Designing a nanobody against an archaeal phosphoribosyltransferase domain-containing protein

The chemical problem at this site is that it consists largely of loops, with glutamates and lysines scattered among glycines, serines and a few nonpolar side chains. Water already solvates those charges well, so a binder has to offer partners for the groups it covers. The target is a phosphoribosyltransferase domain-containing protein from Archaea, and the binder is a nanobody. All structures and binding outcomes here are computed rather than measured, and may be mistaken.

Target sequence: MRSLEELSKKALELKDKGMSTYEIADELKVQADTVVWLLLHKKDAGQKPKDAYDVYVNWNPIGSSVRRLTLVGRAMADTVREAVESGSMEEPEVVAGIEGGAMALGLIVARSLGKPMASVRPQRLGEKKVAGAINPSFSHVEGKKVLIVDTILRMGETIRAAIETLEAVKAKPVGVTVLANKSGKESIEGIPLRSLVELLPVATQ

Starting nanobody: QVQLVESGGALVQPGGSLRLSCAASGFTISNVLVRWYRQAPGKEREWVAGMVGKAGTTSYEDSVKGRFTISRDDARNTVYLQMNSLKPEDTAVYYCNVNVDELYWGQGTQVTVSS

Co-folded model of the target and the binder:
Amino acid sequence: MRSLEELSKKALELKDKGMSTYEIADELKVQADTVVWLLLHKKDAGQKPKDAYDVYVNWNPIGSSVRRLTLVGRAMADTVREAVESGSMEEPEVVAGIEGGAMALGLIVARSLGKPMASVRPQRLGEKKVAGAINPSFSHVEGKKVLIVDTILRMGETIRAAIETLEAVKAKPVGVTVLANKSGKESIEGIPLRSLVELLPVATQ
Amino acid sequence: QVQLVESGGALVQPGGSLRLSCAASGFTISNVLVRWYRQAPGKEREWVAGMVGKAGTTSYEDSVKGRFTISRDDARNTVYLQMNSLKPEDTAVYYCNVNVDELYWGQGTQVTVSS
């Protein structure tokens, strides 16, 4: 996405596939108000409020390169390794990627840590509740300590749903690693969180 | 057999303090993530605080950070939640929770903050 016009087209595409505003916001890792703006092609009197902003994280330069995915996934695994060595995170036995865009990074993290890989589809929140699932084509998680891998963490709802899905099948979520953290949080429901970058809003005036 | 028993809930005025206890049996409290949740009438259960690992690393939900403190007495196999500067929005049933071989919940203890 190189422009707001292209981002707006993407939001419309997702809407046409039947996604709600909330689901689109979670997919793009932006606020719901941003999605409303994108879908309506309006910008509050030509621009956003001065004290409110949102950031779309374009990680395509990583995701479009297997080499860069490998380097980045190794760096993410290293944040986990450090947390385990320091005693701030329990050692995972299985690495679970959030189904979708996080699976590629999940694979690299799993390989770097020498662990089997699982796939988690978290339950969907919003107007219609959809039950979460563990993909049976990947490793089982029952009774196992699980590391969750995702790409961009905004408010943590996807991770929270993944935790619920894992706990419902008697797995033990012990850590989370993400590429970028927009949430300002150090944990999700007490489970340690690690990231390569943090995106923090800073007031300039 | 894993059991969790919460206690310490009471009626208290705004600005007051309470300490909740979660007494554990059937497992060693320092080996697992222990979490406090709360549920207000008509609302979903929400996470409040957690303590994990032998290091005892703590974490808190933003609205309680600085007011609530989770602690652990390994000799008594008990986790505490010290709640200070209580507000009416803290009114809820408080539950402790662990994942040993599956999720276990206590029966809950009622905290009511009212003038």

Numbering runs sequentially along each chain and follows no antibody scheme. In the starting model, the binder's Arg35, Asp62 and Glu102 form salt bridges with the target's Glu167, Lys185 and Lys170, respectively. Binder Leu33, Tyr37, Trp47, Val52 and Ser59 cover the target stretch from Ser187 to Pro192. Each variant is made from, and compared with, the best design so far, which I call the incumbent.

1. Asn31 to Pro, Arg35 to Leu and Asp101 to Leu, applied together, yield a predicted binder that is far looser, with no dependable pose. Asn31 and Asp101 only graze the target in the incumbent, whereas Arg35 in CDR1 pairs with target Glu167. Leucine cannot replace that charge, which is a likely cause, though the three effects cannot be separated.

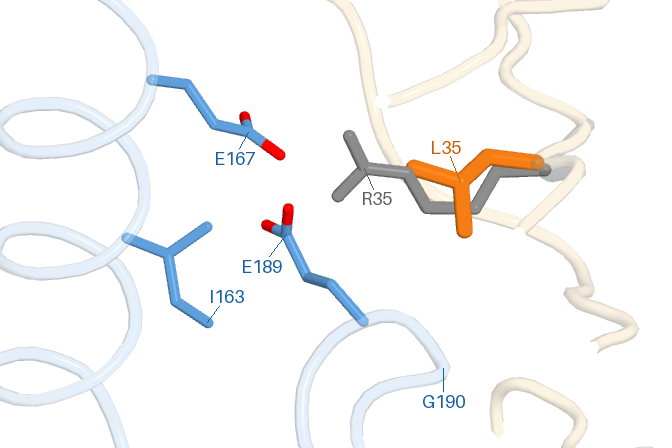
Arg35 to Leu is laid onto the incumbent's pose near target Ile163, Glu167 and Glu189, with the old side chain gray, the new one orange and target residues blue. Here and below, any dashes link polar atoms that lie close in one sampled model; the discussion ignores those that don't recur across predictions.

2. Next come Val52 to Ile, Asn99 to His and Asp101 to Lys. Predicted affinity is much worse, and the binder cannot be placed reliably. In the incumbent, Val52 rests on target Pro192, while Asn99 in CDR3 hydrogen-bonds to the backbone of target Ala171 and lies against Lys172. A histidine ring may not reproduce the amide's geometry, and Lys101 could repel target Lys170.

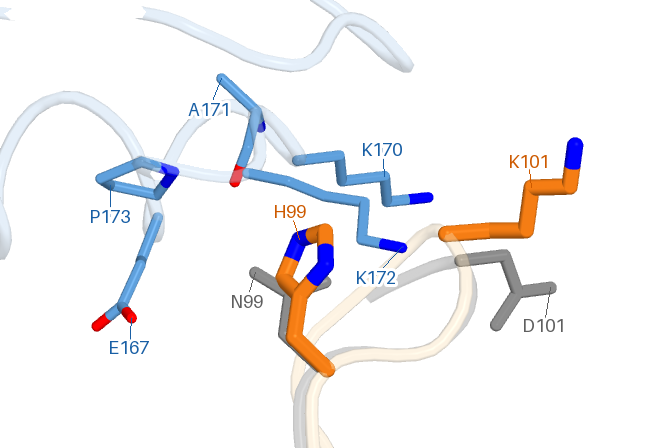
Asn99 to His and Asp101 to Lys are overlaid on the incumbent's pose beside target Lys170, Ala171 and Lys172.

3. When Val52 to Ile, Asn99 to His and Asp101 to Tyr are modeled, the complex is strongly destabilized and again has no trustworthy arrangement. With neutral tyrosine at 101, lysine repulsion cannot explain both results. Suspicion shifts to the shared substitutions, which may disturb the contacts with target Pro192 and Ala171, although neither is tested alone.

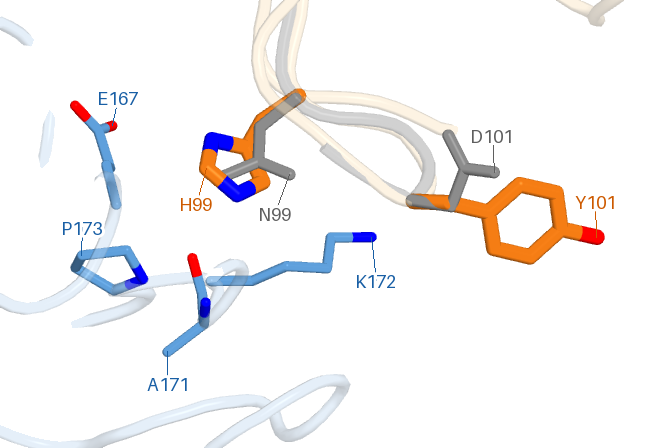
Asn99 to His and Asp101 to Tyr are overlaid on the incumbent's pose near target Ala171, Lys172 and Pro173.

4. If Asn31 to His, Ser59 to Thr and Leu103 to Phe are engineered in, the target is expected to find a far looser partner. Binder Ser59 normally hydrogen-bonds to target Ser187, and Leu103 leans on target Glu167. Threonine keeps the hydroxyl but adds a branch, and phenylalanine adds a rigid ring. Crowding is plausible, but there is no reliable pose to confirm it.

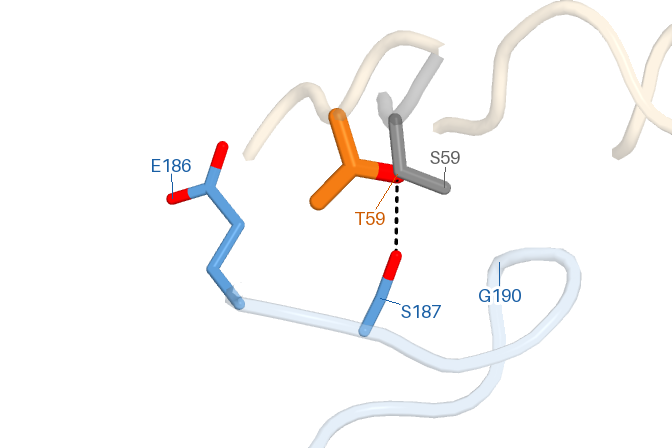
Ser59 to Thr is shown with target Glu186, Ser187 and Gly190.

5. Val52 to Gly, Thr57 to Ile and Ser59 to Arg, all in CDR2, yield a much looser binder in the prediction, with its placement unresolved. Glycine removes the side chain that meets target Pro192, and arginine is probably too long to copy serine's bond to target Ser187. Thr57 has only a glancing contact with target Ser88 to lose.

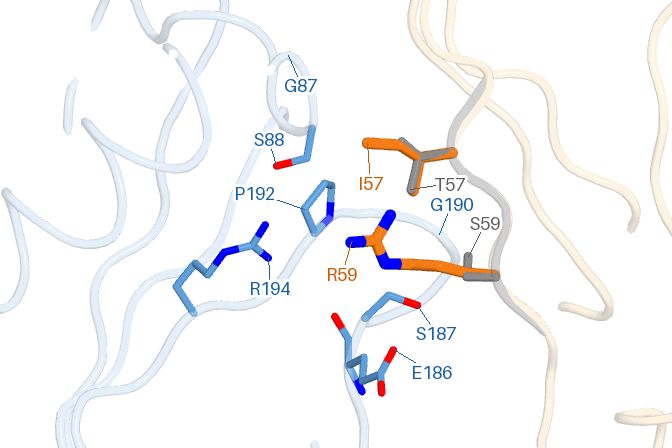
Ser59 to Arg and Thr57 to Ile are laid onto the incumbent's pose near target Ser88, Ser187 and Pro192.

6. This variant carries Ile29 to Val, Ala55 to Leu and Asp101 to Ser. Predicted affinity improves, and all three pass into the new incumbent. The contacts do little to explain why. Position 29 has no steady target contact either way, position 55 goes from brushing target Gly87 to brushing Ser86, Gly87 and Ser88, and position 101 still just reaches target Lys170.

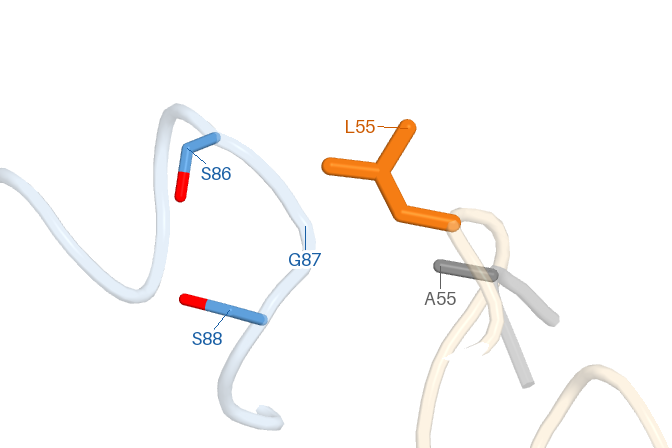
Ala55 to Leu is shown beside target Ser86, Gly87 and Ser88.

7. When Leu33 to Tyr, Leu55 to Glu and Ser59 to Arg are modeled, the complex is greatly destabilized and adopts a different pose. Position 33 leaves target Gly190 and Ile191 to lie against Glu164 and hydrogen-bond to Glu167. Binder Arg59 trades the bond to target Ser187 for salt bridges with Glu167 and Glu189, while binder Glu55 finds no steady partner. The new polar contacts look attractive, but apparently do not repay the loss of the original fit.

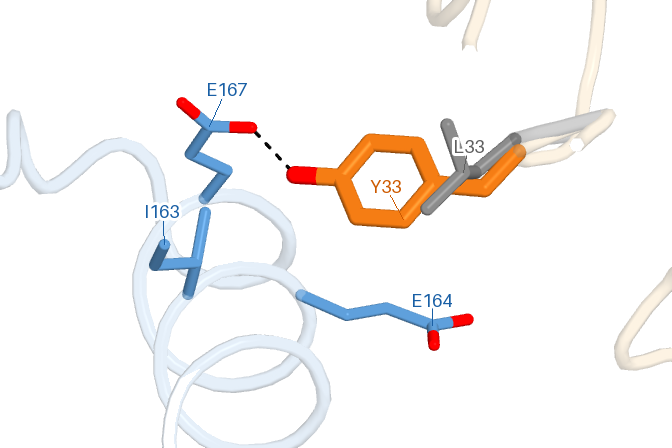
Leu33 to Tyr is shown near target Ile163, Glu164 and Glu167, with the old binder laid onto the new pose.

8. With Val32 to Ile, Leu33 to Tyr and Arg35 to Ser built in, the nanobody is predicted to be a far looser partner, lacking a credible pose. The incumbent's Arg35 reaches both target Glu167 and the backbone of Glu189, a job for which serine has neither the length nor the charge. Tyrosine may also be too bulky for leucine's place against target Gly190 and Ile191.

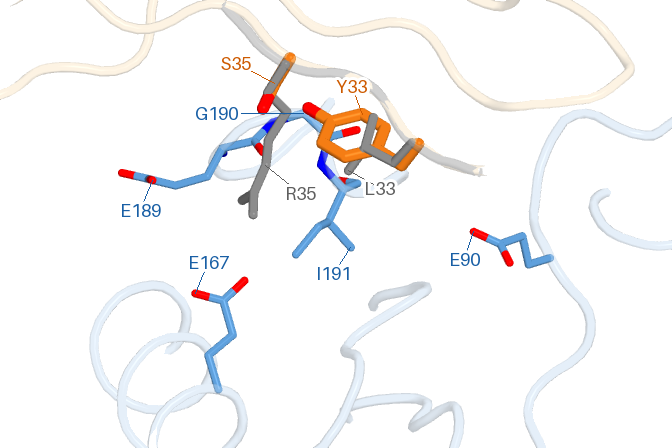
Leu33 to Tyr and Arg35 to Ser are overlaid on the incumbent's pose with target Glu167, Glu189, Gly190 and Ile191.

9. Arg35 to Pro, Val52 to Ala and Leu103 to Gln yield a far looser computed binder whose position is uncertain. Target Glu167 stands to lose both its salt bridge to Arg35 and its nonpolar neighbor Leu103, and proline may distort the binder's strand as well. Val52 only skims target Ser88, Glu90 and Pro192 in this incumbent, so shortening it may matter less.

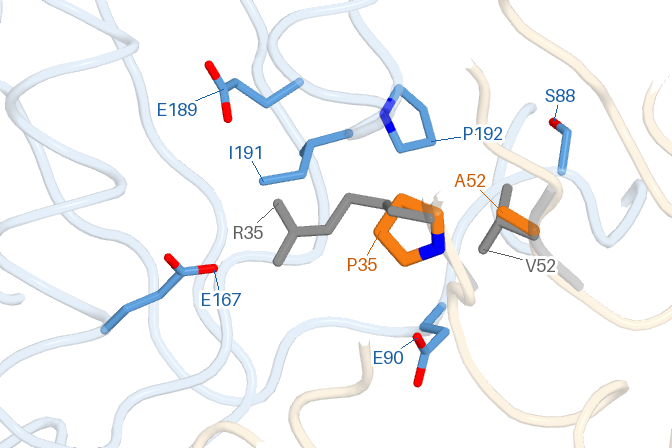
Arg35 to Pro and Val52 to Ala are laid onto the incumbent's pose near target Glu167, Glu189 and Pro192.

10. The sole substitution here is Leu55 to Ala. Predicted affinity improves, making this the incumbent. Where leucine merely brushes the loop, alanine sits against target Gly87 and forms a backbone-to-backbone hydrogen bond with it. Binder Lys54 gains a similar bond to Gly87, and Val32 settles against target Glu90, suggesting that the smaller side chain allows a closer approach. Only Val29 and Ser101 now differ from the start.

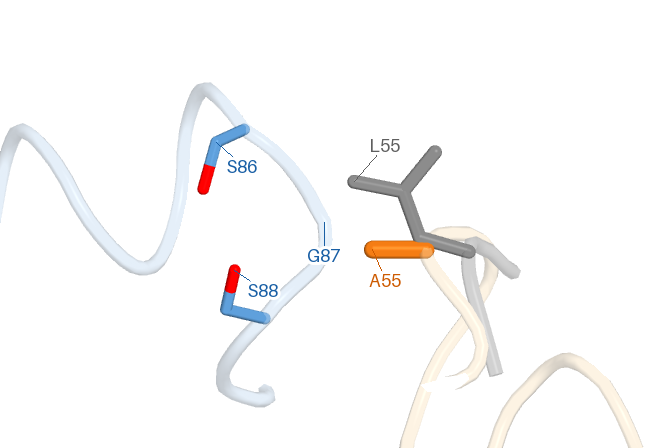
Leu55 to Ala is shown beside target Ser86, Gly87 and Ser88.

11. When Leu33 to Val, Val52 to Asp and Ala55 to Asp are modeled, the complex is severely destabilized and no clear binding mode remains. The original residues supply nonpolar contact with target Gly190, Ile191, Pro192 and Gly87. Shortening one and charging the others probably sacrifices packing while gathering negative charge near target Glu90.

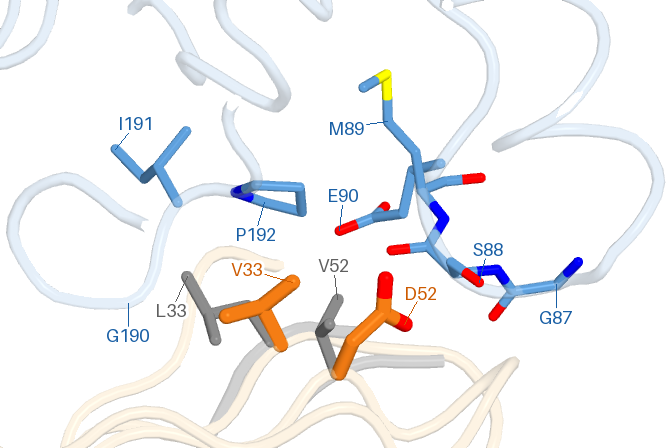
Leu33 to Val and Val52 to Asp are overlaid on the incumbent's pose with target Glu90, Gly190, Ile191 and Pro192.

12. If Val32 to Tyr is engineered in alone, the target is expected to find a looser partner. Valine fits against target Glu90, whereas tyrosine only grazes Glu90 and Lys172. The backbone bonds from binder Lys54 and Ala55 to target Gly87 also disappear, so the larger ring in CDR1 may hold CDR2 away from the target.

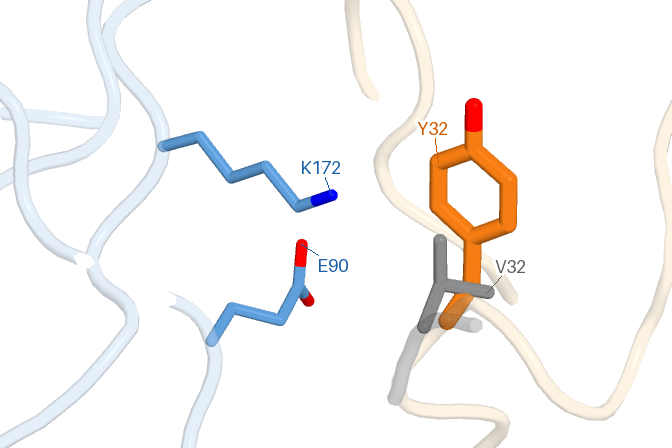
Val32 to Tyr is shown with target Glu90 and Lys172.

13. Lys54 to Asn, applied to the incumbent, yields a looser predicted binder. The backbone hydrogen bond to target Gly87 fades to a faint contact, and binder Val32 no longer rests on target Glu90. Asparagine has the same backbone groups as lysine, so the effect may come through loop shape or through losing a positive charge near that glutamate.

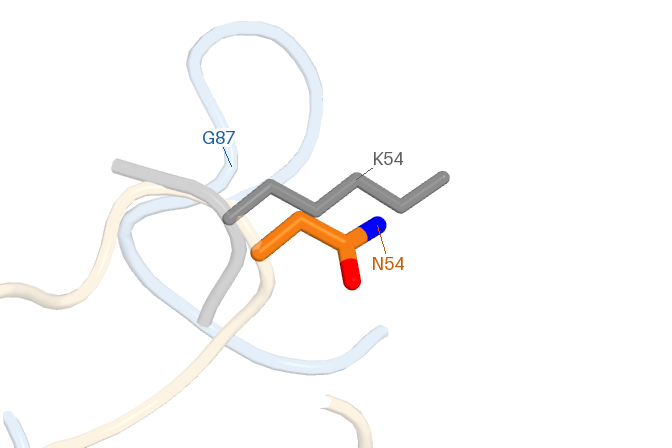
Lys54 to Asn is shown beside target Gly87.

14. Now take Val52 to Asp, Ala55 to Leu and Thr58 to Ile. Predicted affinity improves, and the incumbent takes on all three. Leu55 gives up alanine's hold on target Gly87 and nestles against Ser88, Met89 and Pro192. Binder Asp52 loses valine's contact with Pro192 and sits near the like charge of target Glu90, while position 58 still has no steady contact. Elsewhere, binder Arg35 exchanges its bond to the backbone of target Glu189 for a salt bridge, Tyr37 presses against that same glutamate, and Lys54 lies along target Glu90. Binder Val32 and Leu33 lose their packing with target Glu90 and Ile191, respectively. Since alanine beats leucine in variant 10, context seems to matter: Leu55 may take over the Pro192 surface that valine vacates. No single substitution can be credited.

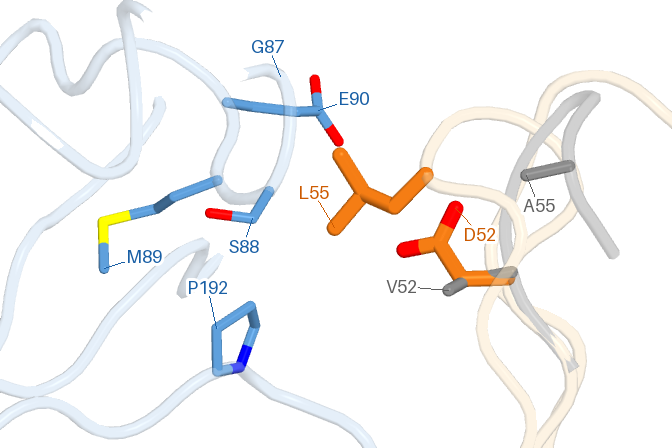
Ala55 to Leu and Val52 to Asp are shown near target Ser88, Met89, Glu90 and Pro192, with the old binder laid onto the new pose.

15. When Arg35 to Tyr, Ser59 to Gly and Leu103 to Phe are modeled, the complex is heavily destabilized and its geometry becomes unreliable. Ser59 is by now a marginal contact, but Arg35 bridges target Glu167 and Glu189, whose charges tyrosine cannot offset. That loss is the likeliest cause, though Phe103 may also fit poorly against target Glu167.

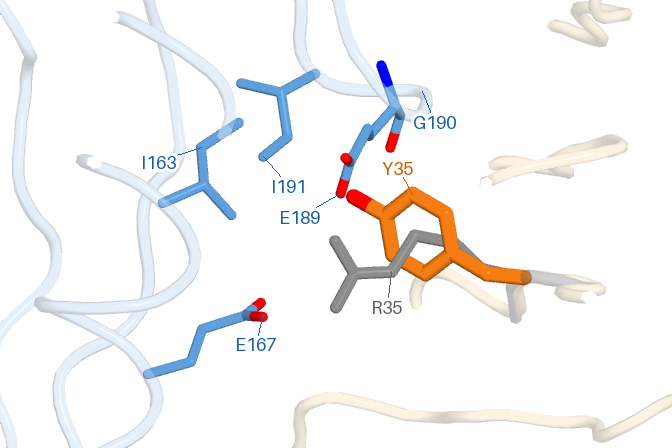
Arg35 to Tyr is laid onto the incumbent's pose among target Ile163, Glu167, Glu189 and Ile191.

16. If Leu33 to Asn, Arg35 to Leu and Leu55 to Phe are introduced, the predicted result is a far looser partner with no convincing pose. The arginine salt bridges are again removed, and a polar amide replaces the leucine on target Gly190. Those changes could suffice, so this says little about whether phenylalanine suits target Ser88, Met89 and Pro192.

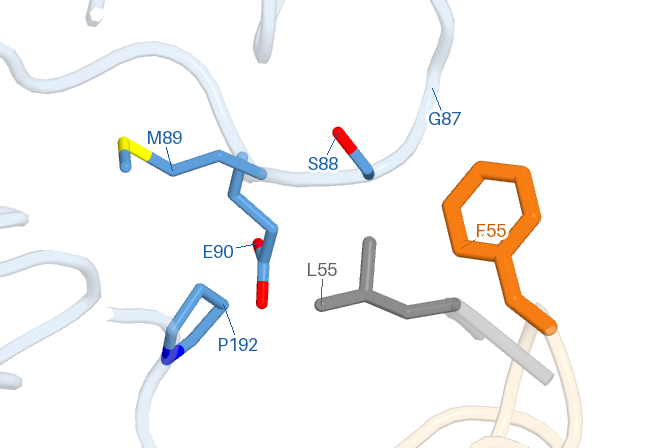
Leu55 to Phe is overlaid on the incumbent's pose near target Ser88, Met89 and Pro192.

The best design overall is variant 14, which is predicted to bind far better than the start and has a confidently modeled interface. It carries Ile29 to Val, Val52 to Asp, Ala55 to Leu, Thr58 to Ile and Asp101 to Ser.

Final sequence: QVQLVESGGALVQPGGSLRLSCAASGFTVSNVLVRWYRQAPGKEREWVAGMDGKLGTISYEDSVKGRFTISRDDARNTVYLQMNSLKPEDTAVYYCNVNVSELYWGQGTQVTVSS

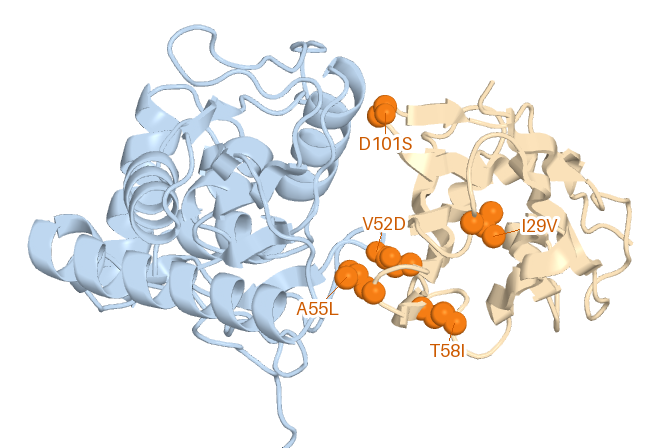
The whole final complex has the target in pale blue and the binder in pale orange, with side chains that differ from the start as orange spheres.

For this target, the predictions favor a long, positive side chain at binder position 35, where arginine meets target Glu167 and Glu189. Every variant replacing it fares far worse, although always alongside other substitutions. Around it, the best model keeps Leu33 on target Gly190, Leu103 on target Glu167, and the Asn99 amide at the backbone of target Ala171. Aromatic Tyr37 and Trp47 cover target Glu189, while acidic Asp62 and Glu102 pair with target Lys185 and Lys170, though these four binder positions are never varied.

Facing the target loop from Gly87 to Glu90, single substitutions favor compact valine over tyrosine at 32, and lysine over asparagine at 54, where it ends up salt-bridged to target Glu90. Position 55 is best chosen with its neighbors: alanine is preferred alongside Val52 and Thr58, while leucine with Asp52 and Ile58 does better still. The predictions argue against removing the charge at 35 and, less directly, against combinations that replace Leu33, Ser59, Asn99 or Leu103.